# Side chains at a minibinder interface with L-2-amino-thiazoline-4-carboxylic acid hydrolase

The target, the Bacillota hydrolase (possibly one domain of it): MSITNEAKIKDPSTQAMRGLCAKRATTICYMIDEAKKLGLDDAFARKAIWQYGLDIGNEIKKQMKDPSDMVEFAEFFGIGFDKNIYEMQTVAADAEKLHIDFHYCPYVAQWLKMGRPVAELDRLCDIAMEGDRAIGACFEDFKFTLGKTIAQGNCVCEIRFDKVGK

The starting design, an 80-residue minibinder: SGRPKRLSPEEMNEFFMGSVAKLQKAATAGEISKTLTAAKKQLKAQGLLDFQIFDVLMALAEQAKDPELSAEILRQVLKQ

Predicted structure:
């Protein structure tokens, strides 16, 4: 299995912001390594990243007028520098769904640069996605689904928020 | 919606690089403070959350590429 993860956007602000992502990716990886030396699994990392995602999702919710409004949610998710960091392409955005494809993953880029085995990347990516799962969990009317990912050897990461019952 | 119009990714890059340039030209801590305050206000108007704004300000400090300037920017950011 090979990974395709080539950045097309290379402006200075994007490179600077991706540098912060790289530091987070590195820290996650080393913390898991140290836990293994103590005989622990990675559950602690999932729990920590889940709490981080809850903080984000609750902050978004606090700024929204109607926490069931998917169109309003889209005004806070995947905005600012994130569009370039992850090379985001909106696939669908309406009252019932927010579907985004990420064409670049700075986390996968950093783990490969560190020499982590390709077989490890799917698990690391899944751990990191606890954050987005927790964002979705803040909203009674939304469901988050992670589709295909770059870490699995696909061209994009499929980020999917849907109204419940869809 | 009563929210300000979102900047394009290209406009966000121009904003970032303009802020770096202003910080590099600042002669005083007061001029640094004014630039950081204006940047925070713009980022908040763009809908960025506090932790995202903090990350951007940290990235600005790194891009100053002068140790004394970076240290003063960081001191002001961390005072928040």

The target site combined a nonpolar patch (A16, M17, L20, I56, I60, I79 and F81) with charged residues such as D11, K23, R24, E59, E75 and D82. The binder met it through its N-terminal loop, helix 1, helix 3 and the loop leading into helix 3. All structures and effects on binding here were computed, not measured. Substitutions always refer to the binder, and each trial began from the running best.

## The N-terminal loop and the helical face

Trial 1, G2R, was predicted to bind better and became the running best. Neither glycine nor arginine made a steady target contact from this loop position, and binder Q63 lost its packing against target A16. The contacts did not explain the gain.

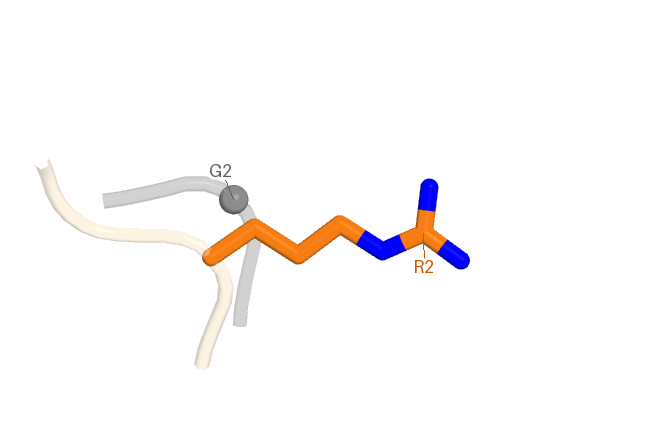
G2R, with no target residue near enough to draw; close-ups show old side chains in gray, new ones in orange and target residues in blue. These views use one predicted model apiece and draw its polar contacts as dashes; the text counts only contacts that most of the models share.

Trial 2, M12I, gave a poorer predicted binder and was dropped. Isoleucine packed against target G80 and F81, as methionine had. Its branching next to the backbone may have suited helix 1 less well than a flexible, unbranched side chain.

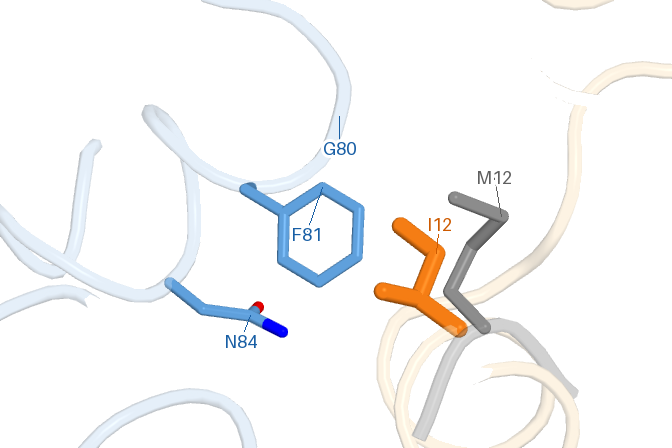
M12I beside target G80, F81 and N84.

Trial 3, F16V+V56M, was predicted to bind far worse, and the variant could not be placed reliably on the target. Binder F16 had rested against target S13, A16 and F81, and binder V56 against target M17 and F81. Shrinking one side chain while lengthening the other probably spoiled their shared fit around F81, though either might have sufficed.

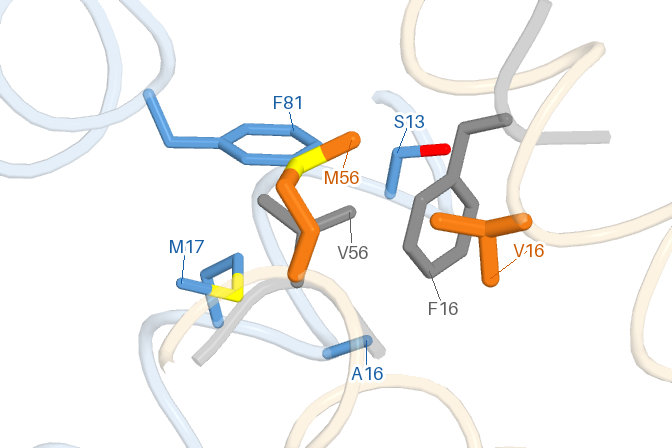
F16V+V56M with target S13, A16, M17 and F81.

Trial 4, R6V+M17N, was also predicted to be very harmful, leaving the binding geometry uncertain. Binder R6 had lain against target I79, and binder M17 against target P12. Valine lacks arginine's reach and asparagine is a poor partner for a proline ring, so both were plausible causes.

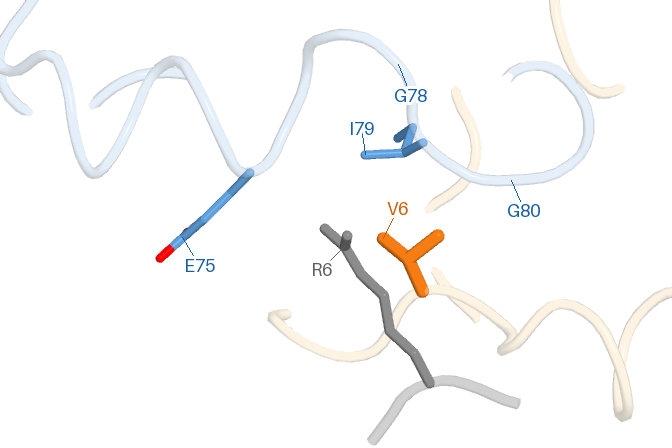
R6V near target E75, G78, I79 and G80.

Trial 5, N13E+A71R, was predicted to bind worse and was discarded. Glutamate kept binder N13's hydrogen bonds to target S13, including its backbone, but put a negative charge beside target D11. Repulsion was a likely cost, although A71R, which lay in helix 4 without steady target contacts, was not tested separately.

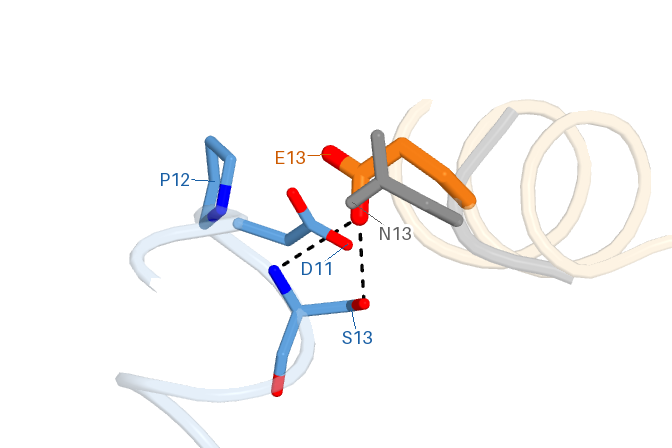
N13E next to target D11, P12 and S13.

## Helix 3 and its neighbors

Trial 6, F15M+F51R, produced a better predicted binder, and both substitutions were carried forward. Binder position 15 had no steady contact before or after. At the start of helix 3, R51 kept phenylalanine's packing against target I56 and added salt bridges to target D55 and E59. Arginine's long stem and charged tip plausibly suited this mixed surface, but the gain belonged to the pair.

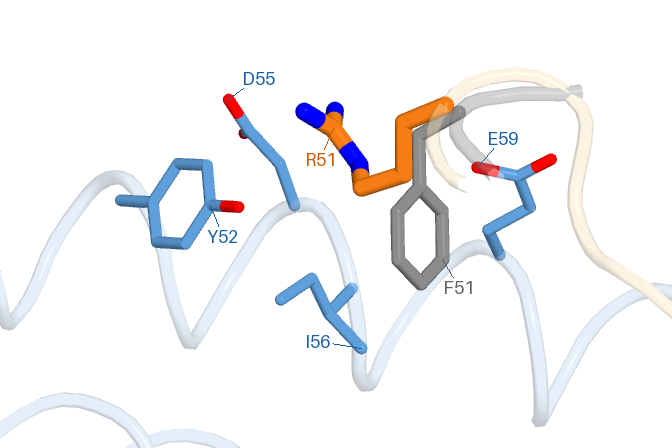
F51R among target Y52, D55, I56 and E59.

Trial 7, M12Q+R51Y, was predicted to be harmless but no improvement, so the running best stood. Binder Q12 kept contact with target F81 and lost G80. Binder Y51 still packed against target I56 and traded the salt bridges for a hydrogen bond to target D82. This suggested that the bridges were replaceable, unless M12Q offset their loss.

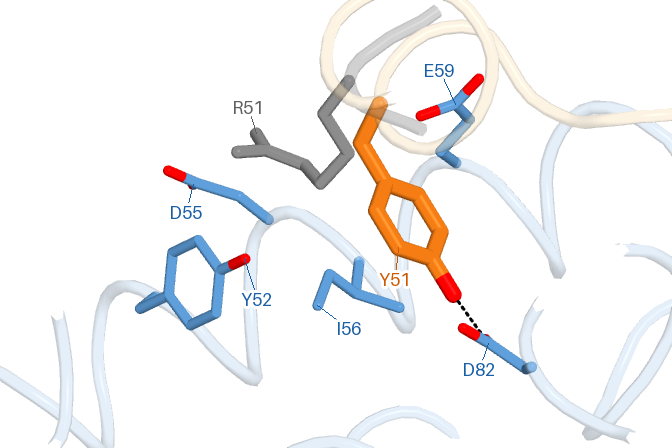
R51Y with target Y52, D55, I56, E59 and D82.

Trial 8, R2V+D55W, was predicted to be harmful and was set aside. Tryptophan kept binder D55's packing against target L20 but could not form its salt bridge with target R24. That loss was the visible explanation. However, position 2 had mattered in trial 1 without any steady contact, so R2V may have contributed.

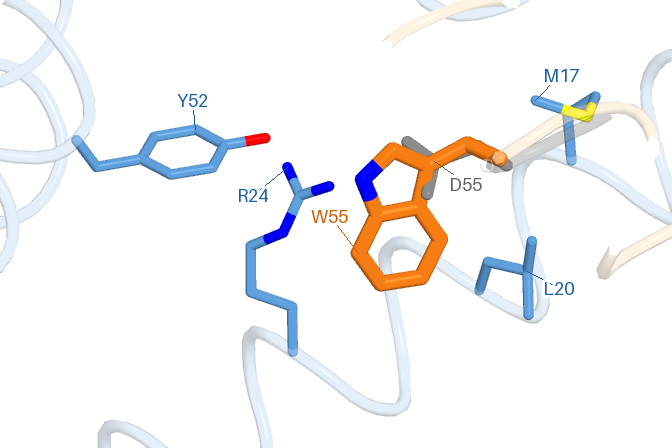
D55W facing target M17, L20, R24 and Y52.

Trial 9, L48V+L49M, gave a much poorer predicted binder with no dependable placement. In the loop before helix 3, binder L48 had only grazed target I79, G80 and F81, while binder L49 packed against target E59 and I60. Both replacements were nonpolar, which suggested that shape mattered in at least one position.

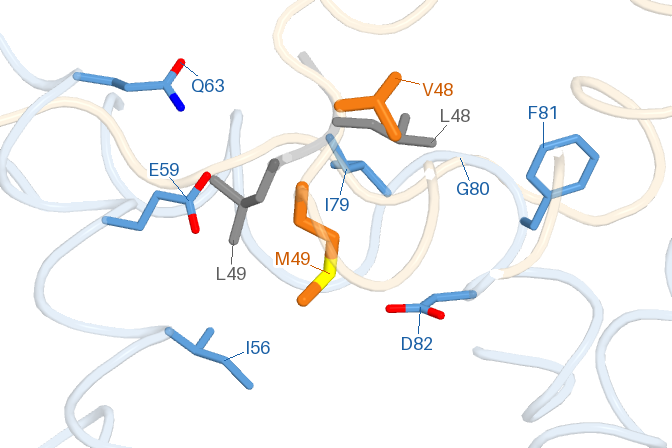
L48V+L49M, laid onto the earlier design's pose, near target I56, E59, I79, G80 and F81.

Trial 10, M12Q+A59V, was predicted to bind better and became the running best. Binder Q12 again kept target F81 and gave up G80. In helix 3, binder A59 had only brushed target A16, M17 and L20, whereas valine packed against them, apparently filling spare room. Binder Q52 also gained a hydrogen bond to target D82. The added packing was an appealing explanation, but neither substitution was tried alone.

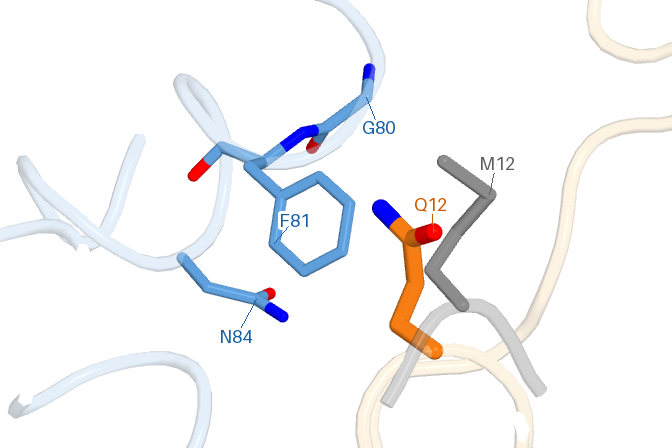
M12Q alongside target G80, F81 and N84.

## The rim and the nonpolar patch

Trial 11, P4Y, was predicted to be neutral and was not kept. In the N-terminal loop, proline had made only glancing contact with target E75, while tyrosine packed against target F76. An extra aromatic contact at the rim thus brought no clear predicted benefit.

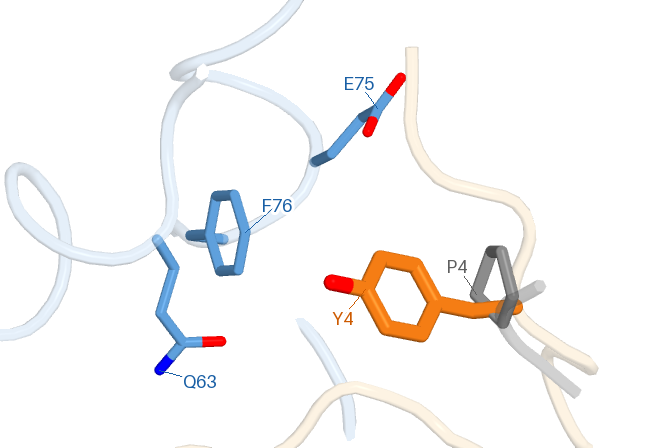
P4Y near target Q63, E75 and F76.

Trial 12, R2E+L48F, was predicted to bind far worse. Binder L48 had by then settled against target I79, but phenylalanine lay against G80 and F81 instead, possibly crowding a surface that other binder residues already used. R2E reversed a charge at a position with no steady contact, and its share could not be separated.

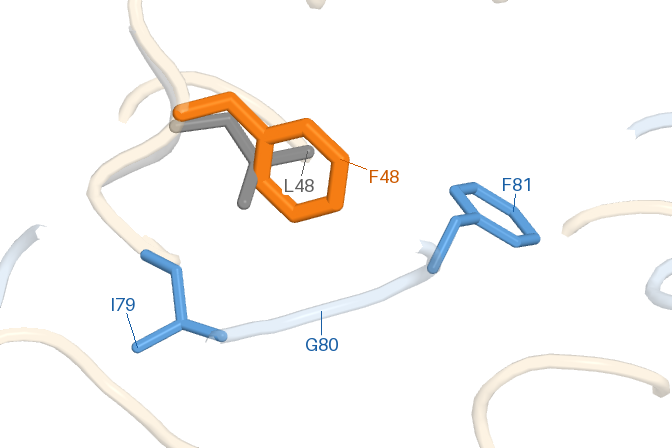
L48F beside target I79, G80 and F81.

Trial 13, S1G+F16D, yielded a far poorer predicted binder whose position on the target was unresolved. Binder S1 had made no steady contact, whereas F16D replaced the ring against target S13, A16 and F81 with a small charged group. Together with trial 3, this pointed to a need for nonpolar bulk at position 16, though both trials carried a second substitution.

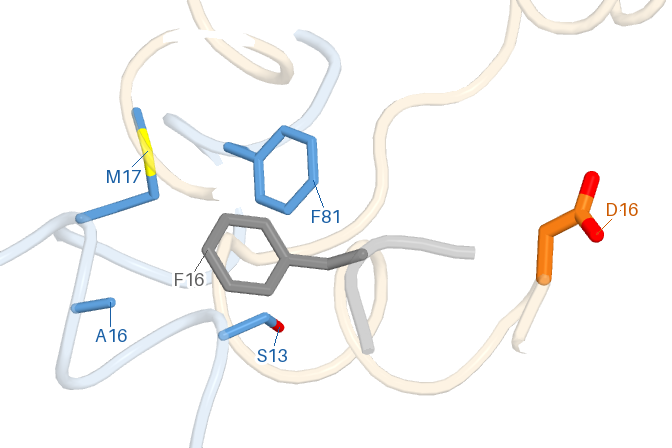
S1G+F16D shown at F16D, laid onto the earlier design's pose, with target S13, A16, M17 and F81.

Trial 14, A27D, was predicted to be harmless, with no gain, and the running best stayed. Neither residue made steady target contact from this loop, which presumably left room for a charge.

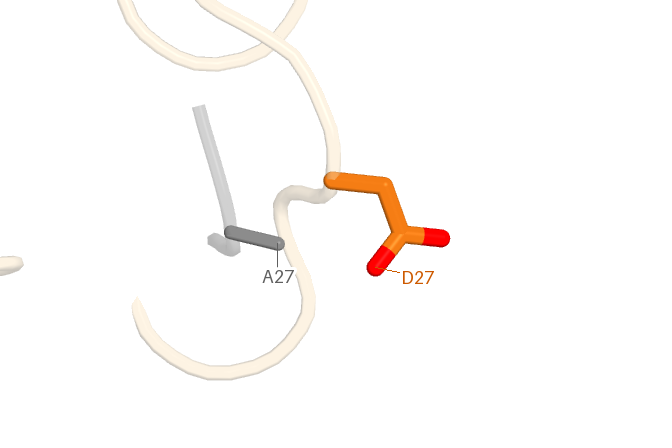
A27D, with no target residue within drawing distance.

Trial 15, V59L, was predicted to be very harmful. Leucine packed against target A16, M17 and L20 just as valine had, but binder F16 lost its packing against target A16 and F81. The longer side chain probably overfilled the space and displaced its neighbor. A residue can keep all its own contacts and still disturb the interface.

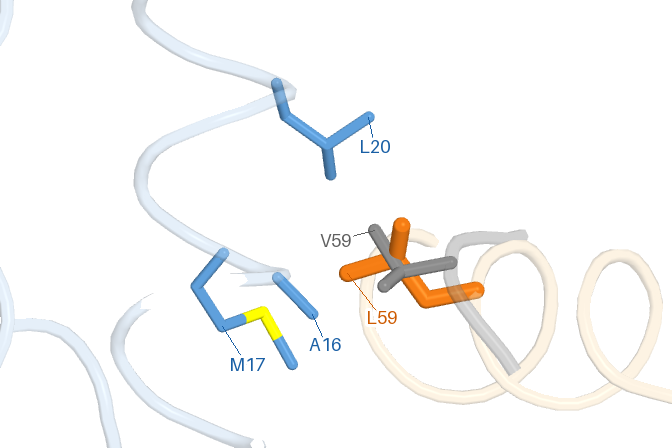
V59L against target A16, M17 and L20.

Trial 16, S1R+Q52L, was predicted to bind much worse, and no trustworthy arrangement of the complex emerged. Binder Q52, in helix 3, had hydrogen-bonded to target D82 and the backbone of target I79. Leucine's side chain can do neither. Since binder S1 had no steady contact, Q52L was the likelier cause, though it was not isolated.

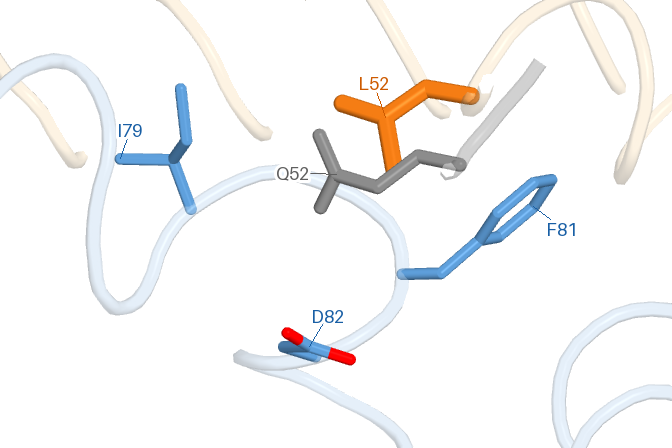
Q52L near target I79, F81 and D82.

## The whole interface

The best design overall came from trial 10 and carried G2R+M12Q+F15M+F51R+A59V. It was a far better predicted binder than the start, with a confidently modelled interface.

Its sequence: SRRPKRLSPEEQNEMFMGSVAKLQKAATAGEISKTLTAAKKQLKAQGLLDRQIFDVLMVLAEQAKDPELSAEILRQVLKQ

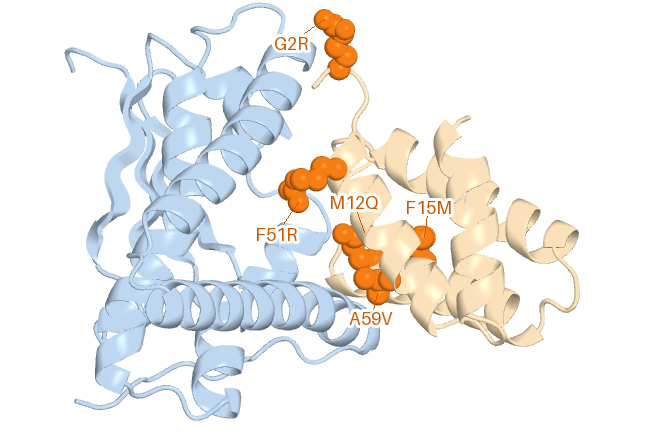
The final complex, with the target in pale blue, the binder in pale orange and side chains that differ from the start as orange spheres.

The predictions favored a closely fitted nonpolar center: binder F16, V56 and V59 against target A16, M17, L20 and F81, flanked by binder M15, M17, L48 and L49. Position 16 appeared to need a large nonpolar side chain. Position 59 suited valine, and leucine was strongly disfavored there. Position 12 accepted unbranched methionine or glutamine, while isoleucine fared worse.

Around that center, the favored designs matched the target's polar groups. Binder N13 offered a neutral amide to target S13, and Q52 reached target D82 and the I79 backbone. Binder D55 and E62 paired with target R24 and K23, respectively, and binder R6 reached target I79 and the E75 backbone. Binder R51 ended up packed against target Y52 and I56 without its earlier salt bridges, so a side chain able to cover I56 seemed the steadier requirement. R2 was favored for reasons the contacts left open.

The predictions argued against overfilling the center, shrinking or charging position 16, reshaping the leucines at 48 and 49, placing an acid beside target D11, and making positions 52 or 55 nonpolar. Apart from the overfilling, these warnings rested on paired substitutions and remained inferences.